# Substitutions in a minibinder against ribosomal RNA large subunit methyltransferase E

The target is ribosomal RNA large subunit methyltransferase E from Gammaproteobacteria.

Target sequence: MSGRRQGSGRRWVERQRRDIYVRQAHEKGYRSRAVFKLIELDRRNVLFRPGQCVVDLGAAPGGWSQYAAERVGRSGLVVAVDVTPMDPIPGVEIVEVDITRTESGELIRRHLQDRQVDLVISDMAPRMSGVVSRDQALALELAEAALKVAGCLLTHHGTLLVKVFEGETTTTFRDQVQECFERYVSRKPAASRSESRERYVIATNPLTDSSNGSKLQ

Starting binder sequence: MELTNDQILEILLDALFEFIQYIASLPPDSPKTKRLKKIFYKLFKAWIKLYRIFNGLDDGGDGDGDDDDEN

Folding the sequences together gives this model.
Amino acid sequence: MSGRRQGSGRRWVERQRRDIYVRQAHEKGYRSRAVFKLIELDRRNVLFRPGQCVVDLGAAPGGWSQYAAERVGRSGLVVAVDVTPMDPIPGVEIVEVDITRTESGELIRRHLQDRQVDLVISDMAPRMSGVVSRDQALALELAEAALKVAGCLLTHHGTLLVKVFEGETTTTFRDQVQECFERYVSRKPAASRSESRERYVIATNPLTDSSNGSKLQ
Amino acid sequence: MELTNDQILEILLDALFEFIQYIASLPPDSPKTKRLKKIFYKLFKAWIKLYRIFNGLDDGGDGDGDDDDEN
């Protein structure tokens, strides 16, 4: 009585059409001009390599994840993390998680397919209020959340790329990063607006747990 | 009126954005797409050099580019 063979052809055709629509949406380009900042940083610092596992924190609408997926290729993995829903991106695993919560690293880990993370990227910024001290404090909180997630997920040869804002909080965050990583570099992309205080910290080679309290956790 | 340095940089960057959007619409594994991406990266590298010239930035510094592009 189960003549399902004739019915499966229509479902197969419908799945193929959905795959075509997703591919066409991806092929219409990057979702944000912010991608230029990542391209510049990648070119200067060689952030991405084929086959890498990458976590993009605060990824919506997805422009950085689109670029990451292209760079790591089919053998890599990109996990895009945000509280805000985003449209599907071919080759990207999308995860709805608030990274400011304590358990966020463990929730993200469930989506890594047992891979070790080579690179954590974050272009997160607060909603700017215009009150400098408040905006810098909120930006620091986002950067610290990214650092904590990176400390939870990164391999010993991994890299963190994180947006920060130059100002009174710069030394505080630098000290935190240098306690957790062997190398620290600060860059201002040419593609950033000249009046912006944004900079990007690139931290490489997390210190091991045997480094006695040098790691965030 | 004469274009400012910032206006020249913005016009060129807008054109580069349209170019990379066009490239993104092409089959990603084709030889043509790969060739166009190489051209894009050379143009973007030139744009960054122009930015440095316009802003009087020192090339001798901190990991300033060797041209590591493939031929």

All structures and binding effects described here come from computation rather than measurement.

## Step 1: D68->W

What does tryptophan do in the binder's acidic tail?

It is predicted to boost binding. D68 has no stable partner, whereas W68 rests against target E40, and its broad ring may help settle the tail. Although binder F40 loses contact with target I39, this variant becomes the parent sequence.

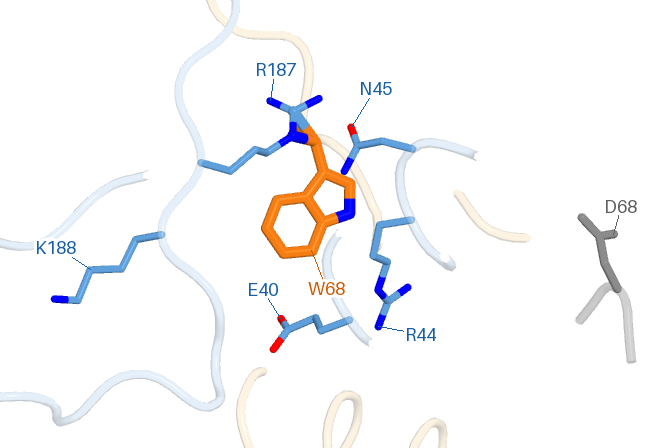
D68->W near target E40, R44 and R187, with the old binder overlaid on the new pose, the old side chain gray, the new one orange and target residues blue. Each close-up shows one of several predicted models, with close polar atoms joined by dashes; only those that persist from model to model count as bonds in the text.

## Step 2: D6->Q/E18->K/Q21->M

How do these helix 1 substitutions fare together?

The variant ranks far lower and is dropped. Position 6 still grazes target S194, but K18 loses E18's backbone hydrogen bond with target Y21. M21 gives up glutamine's packing against target A25 and G29 and its hydrogen bond to the Y30 backbone, which methionine's side chain cannot replace. The binder shifts, and its D14 no longer pairs with target R33. Any of these losses may contribute.

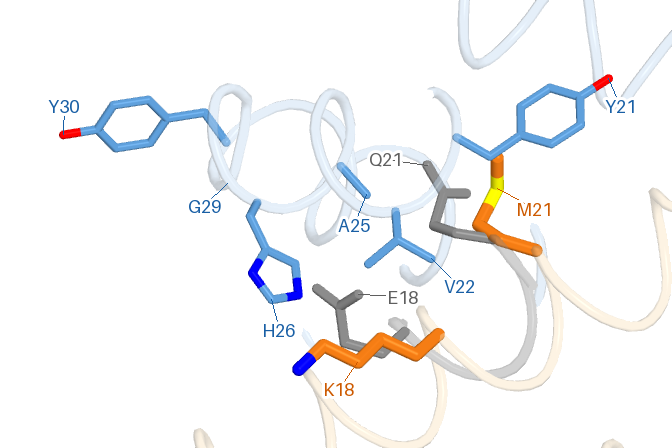
Q21->M and E18->K beside target Y21, A25, G29 and Y30.

## Step 3: S25->K

What follows when serine 25 in helix 1 becomes lysine?

The design is predicted to bind more weakly, so S25 stays. Serine only brushes target K28, while lysine packs against it. Bringing like charges together may cost more than the added contact returns.

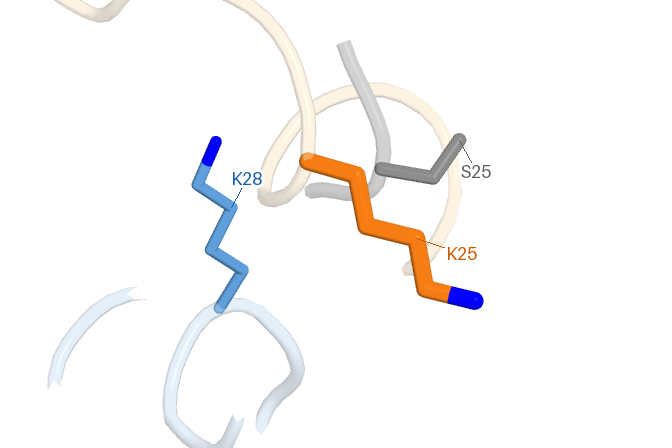
S25->K beside target K28.

## Step 4: F17->E/Q21->Y/K37->H

How does the design respond to these changes across both helices?

A large predicted loss leaves the parent sequence in place. There, F17 lies against target S32, R33 and F36, Q21 bonds to the target's Y30 backbone, and K37 skims target E70. The variant cannot be placed reliably, so its contacts are unknown. A charge at the aromatic packing site is one plausible cause.

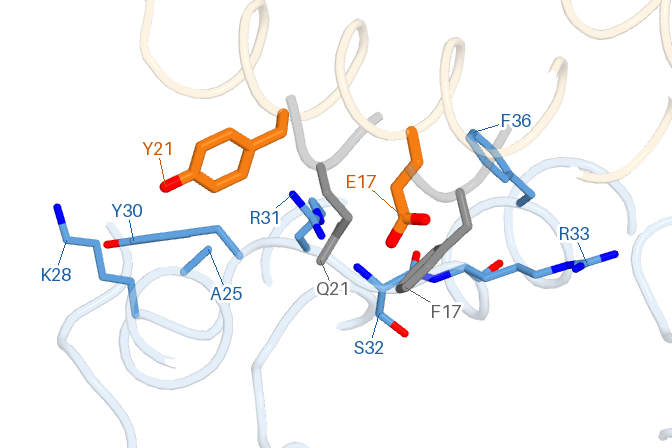
F17->E and Q21->Y with target Y30, S32, R33 and F36.

## Step 5: L13->F/L57->E/W68->D

What comes of a ring in helix 1 and two more acids in the tail?

Predicted binding is much worse, and the set is discarded. In the parent sequence, L13 meets target F36, W68 meets target E40, and L57 has no lasting partner. No dependable arrangement emerges for the variant. Undoing step 1 probably contributes, but the effects cannot be separated.

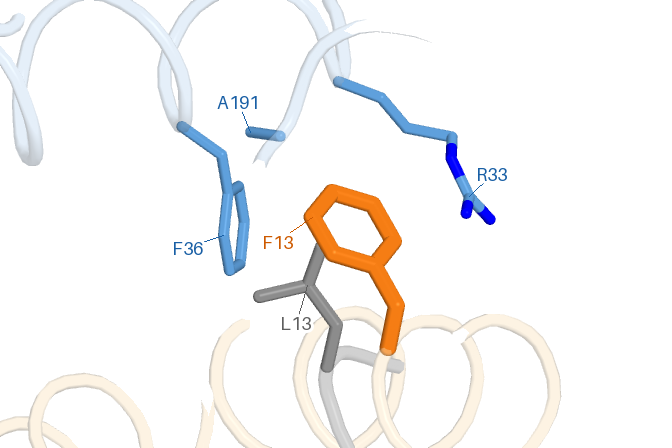
L13->F with target R33, F36 and A191.

## Step 6: E18->A/A24->N/W68->D

What if aspartate 68 comes with different helix 1 substitutions?

This design ranks far below the parent sequence and is set aside. The binder moves, and N24 packs against target G29, where alanine only grazed K28 and G29. That seems too little to offset position 18 losing its bond to target Y21 and position 68 leaving target E40.

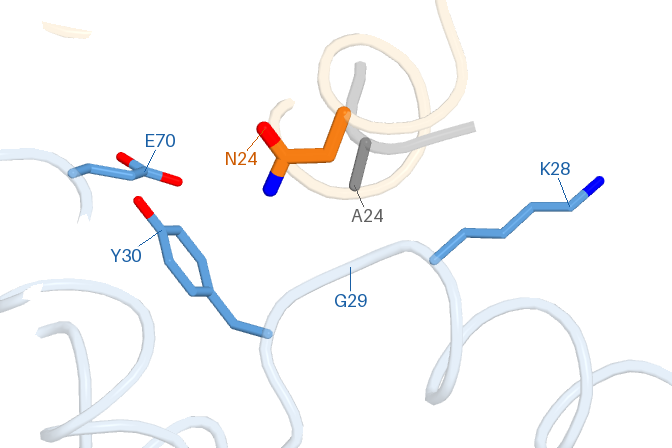
A24->N near target K28, G29 and Y30.

## Step 7: E70->A

Does trimming the binder's glutamate 70 to alanine matter?

Predicted binding is essentially unchanged, and glutamate stays. This tail residue has no steady partner, and alanine merely brushes target R183 as the binder shifts, suggesting that neither contributes much here.

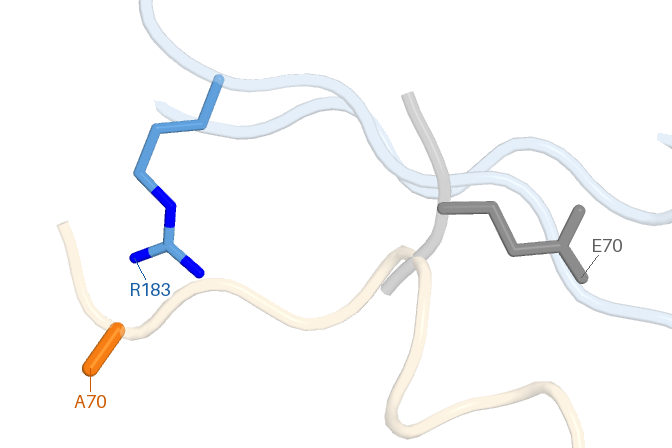
Binder E70->A near target R183, with the old binder overlaid on the new pose.

## Step 8: F17->D/Y22->W/Y51->L

What happens when three aromatic residues in the helices are exchanged?

The variant is predicted to bind far more weakly and is not kept. It removes the F17 ring from target S32, R33 and F36 and the Y51 ring from target A190; binder Y22 had only grazed target Y21. With no trustworthy placement, new contacts are unknown, though a short acid seems a poor stand-in for F17.

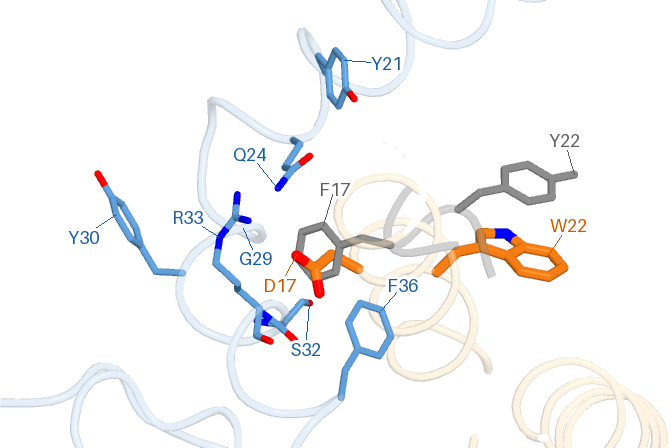
F17->D and Y22->W with target Y21, S32, R33 and F36.

## Step 9: L13->F

How does phenylalanine 13 in helix 1 fare alone?

It is predicted to diminish binding, so leucine remains. L13 touches target F36, while F13 also reaches R33 and A191, and binder I20 gains contact with F36. The added contacts do not explain the loss, although an accompanying shift suggests the binder must move to fit the ring.

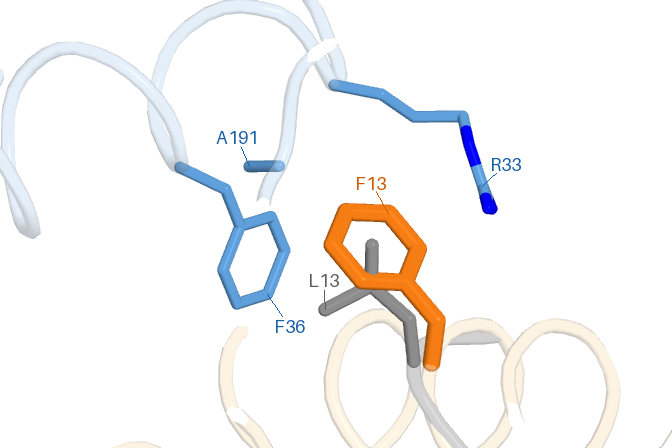
L13->F among target R33, F36 and A191.

## Step 10: E10->F/Q21->E/D66->Y

What results when two acids become aromatic and an amide becomes an acid?

The result is a large predicted loss, and the parent sequence stands. In helix 1, F10 cannot keep E10's salt bridge to target R33, and E21 lacks the amide hydrogens that probably bond to the target's Y30 backbone. D66 in the tail had no stable contact. These explanations are tentative because the variant's placement is uncertain.

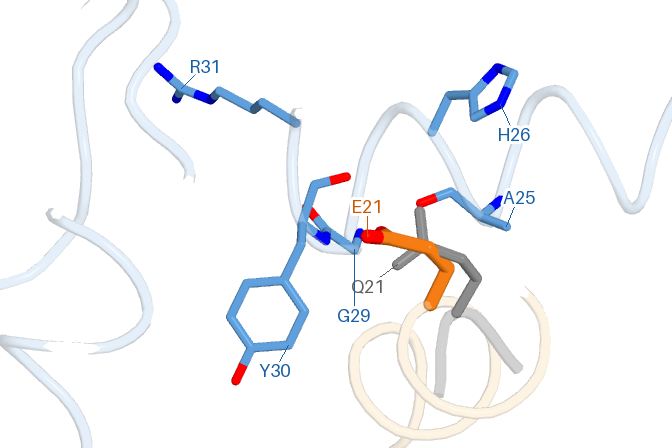
Q21->E near target A25, G29 and Y30, with the variant overlaid on the earlier pose.

## Step 11: E18->F

What is the effect of phenylalanine at position 18 of helix 1?

The design ranks about level, and E18 is retained. F18 finds no lasting partner and loses the backbone hydrogen bond with target Y21, while binder L13 picks up target R33. That bond therefore appears dispensable.

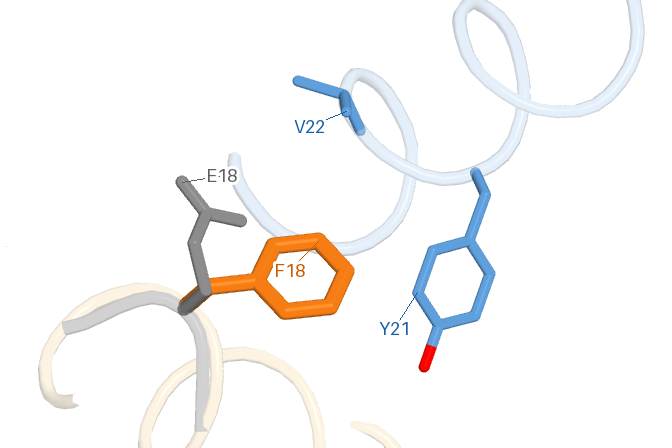
E18->F beside target Y21 and V22.

## Step 12: F17->W/S25->K/K45->E

How do a larger ring and a lysine in helix 1 combine with a charge reversal in helix 2?

The design is predicted to bind more tightly and becomes the parent sequence. W17 keeps phenylalanine's contacts with target S32, R33 and F36 and adds Y30. E45 forms a salt bridge with target R44, where K45 had no steady partner. K25 lies against target K28 and G29, extending serine's slight touch.

As the binder shifts, its A24 settles against target G29 and its W68 against target R174 and Y184. Since S25->K alone ranks lower, the wider ring or the new charge pair may drive the gain, but neither is isolated.

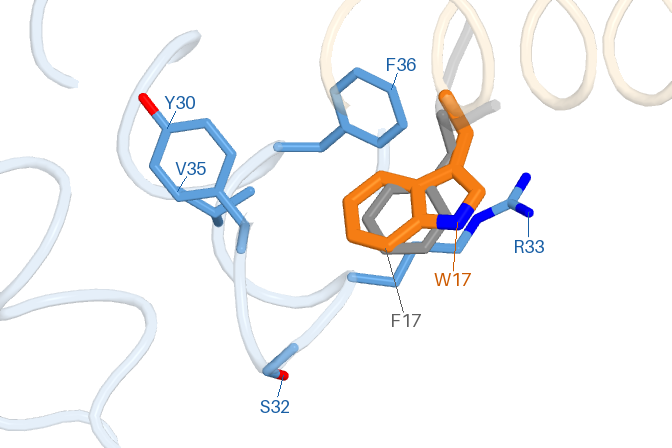
F17->W with target Y30, S32, R33 and F36.

## Step 13: L13->V/Q21->F/D62->W

What do valine and phenylalanine in helix 1 do alongside another tail tryptophan?

They are predicted to diminish binding sharply and are rejected. The original residues all engage the target: L13 at F36, Q21 at G29 and Y30, and D62 through a salt bridge to R187. The variant has no reliable bound arrangement, but its rings are unlikely to replace those polar interactions.

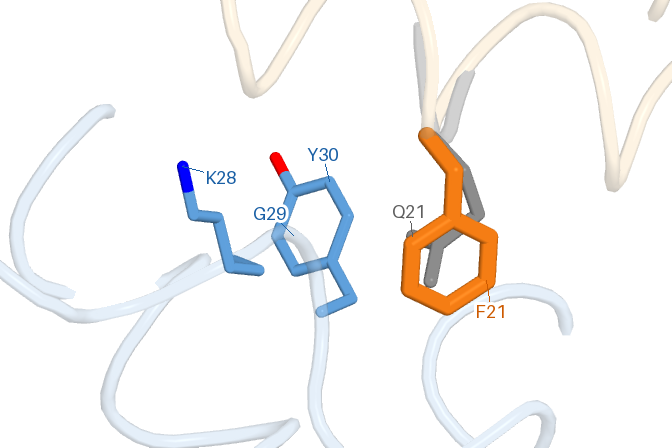
Q21->F near target K28, G29 and Y30, with the variant overlaid on the earlier pose.

## Step 14: L13->D/E45->W/N71->D

Where does this redistribution of acidic residues leave the design?

It ranks far lower, so nothing carries forward. D13 puts charge where leucine met target F36, and W45 cannot form the salt bridge to target R44. The terminal N71, which bonded to the target's E182 backbone, also changes. Each could matter, and the modelled complex is too uncertain to say more.

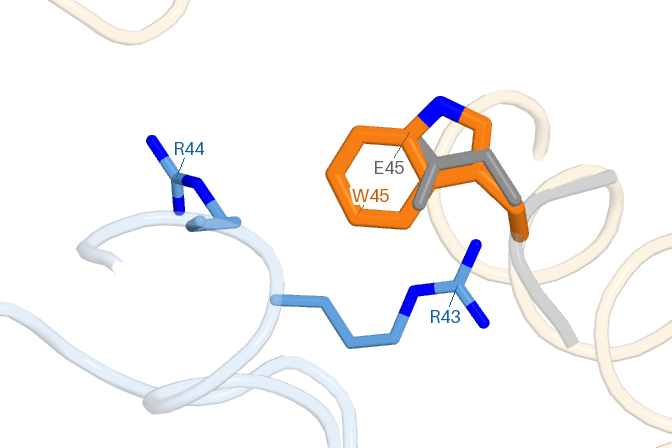
E45->W beside target R43 and R44.

## Step 15: D64->H/D66->N/D69->L

What happens when the tail gives up three aspartates?

Predicted binding holds about steady, and the parent sequence stays. H64 loses a faint touch on target R187. N66 and L69 keep only glancing contacts, giving up backbone hydrogen bonds to target S186 and Y184 and D69's salt bridge to target R183. Relief of repulsion between D66 and target E166 may compensate, as may new packing of binder I48 against target A190.

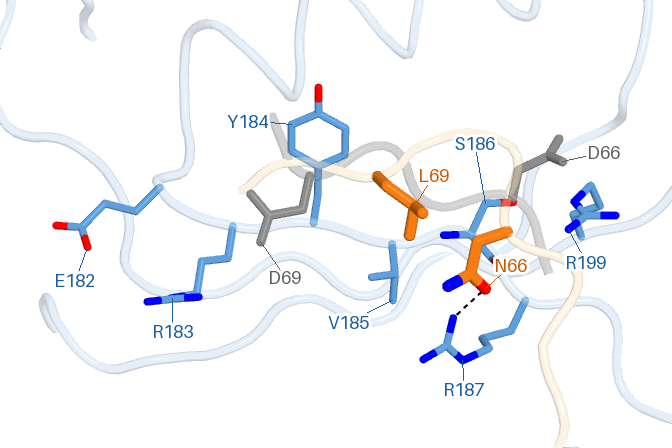
D66->N and D69->L along target R183, Y184, S186 and R199.

## Step 16: L13->K/Q21->F/K37->T

How does lysine 13 fare with these other helix substitutions?

The variant is predicted to bind much worse and is dropped. It replaces L13 at target F36, Q21 at target G29 and Y30, and K37, which lightly touched target E70. No convincing placement results. A charge beside F36 and loss of glutamine's hydrogen bond are both plausible causes.

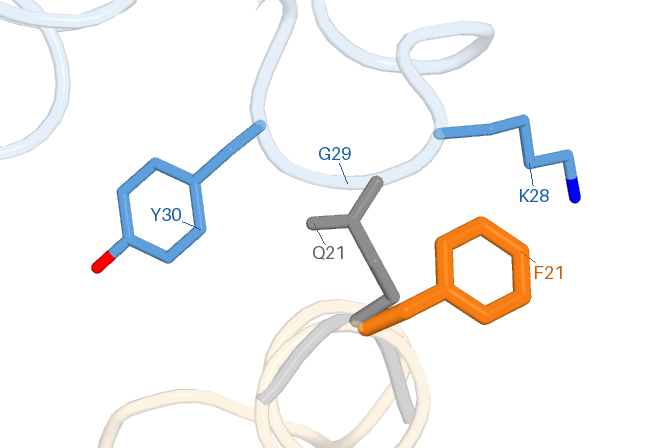
Q21->F overlaid on the earlier pose, beside target K28, G29 and Y30.

## Step 17: G60->Q/D62->N/N71->M

Do these uncharged tail replacements make a difference?

The ranking hardly moves, and they are not adopted. Q60 loses a slight contact with target R44, N62 loses the salt bridge to target R187, and M71 only grazes target E182 instead of bonding to its backbone. New contacts may offset this: binder P28 meets target H26, and binder D64 makes a backbone hydrogen bond with target R199.

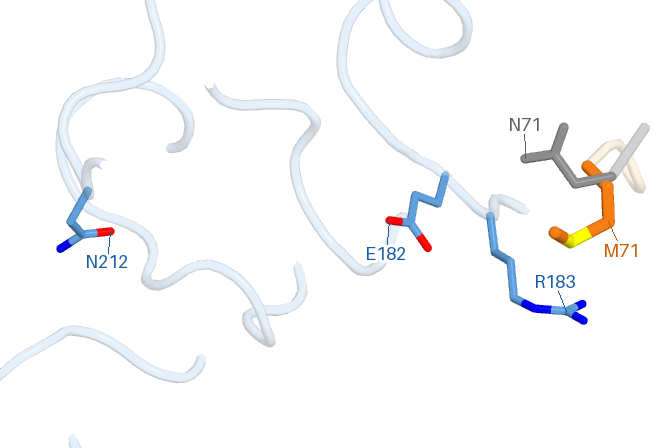
N71->M near target E182, R183 and N212.

## Step 18: L13->F/Y41->L/Y51->K

What if phenylalanine 13 accompanies the replacement of two helix 2 tyrosines?

The combination brings a predicted gain and is kept. F13 retains leucine's contact with target F36 and adds A191. L41 keeps tyrosine's contact with target R43 but not I39. K51 still lies against target A190 and adds hydrogen bonds to the A190 and S192 backbone, a role suited to its flexible, amine-tipped chain. Binder I48 also gains target A190, and binder D66 packs against target S186 and bonds to its backbone.

Since L13->F alone ranks lower in an earlier parent sequence, either its surroundings now suit it or its companions outweigh its cost.

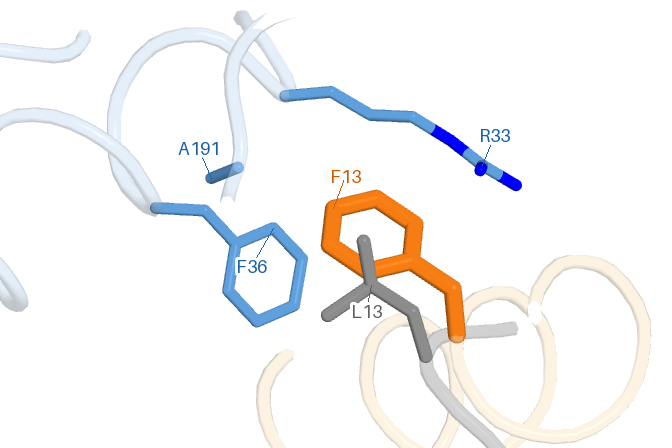
L13->F beside target R33, F36 and A191.

## The resulting design and what the target wants

The best design carries L13->F/F17->W/S25->K/Y41->L/K45->E/Y51->K/D68->W and ranks far higher than the start.

Its sequence: MELTNDQILEILFDALWEFIQYIAKLPPDSPKTKRLKKIFLKLFEAWIKLKRIFNGLDDGGDGDGDDWDEN

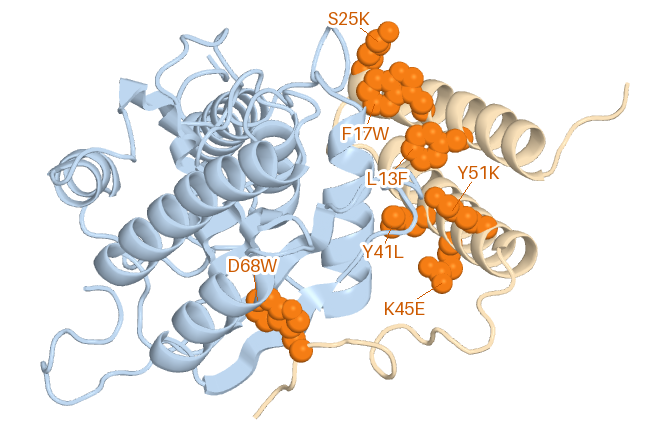
The whole final complex, with the target pale blue, the binder pale orange and side chains that differ from the start as orange spheres.

The predictions favor a hydrophobic cluster around target F36, supplied by binder positions 13, 16, 17, 40 and 44. They favor a large aromatic at 17 and leucine or, depending on context, phenylalanine at 13. Binder I20 and A24 cover target Y30, while W47 and I48 meet target A190.

Around this core, the favored design offers polar partners: Q21 for the target's Y30 backbone, K51 for its A190 and S192 backbone, D14 for its R33, E45 for its R43 and R44, and K37 for its E70. In the tail, the predictions favor tryptophan at 68, which ends up among target residues including F173, R174, V185 and V201. Several other tail positions tolerate change, as does position 18.

The predictions argue against charge at binder position 13, acids at 17 and replacing Q21. Every such variant ranks far lower, although each carries other substitutions too. They also caution against adding contact for its own sake, since S25->K and L13->F each touch more of the target yet rank lower when made alone.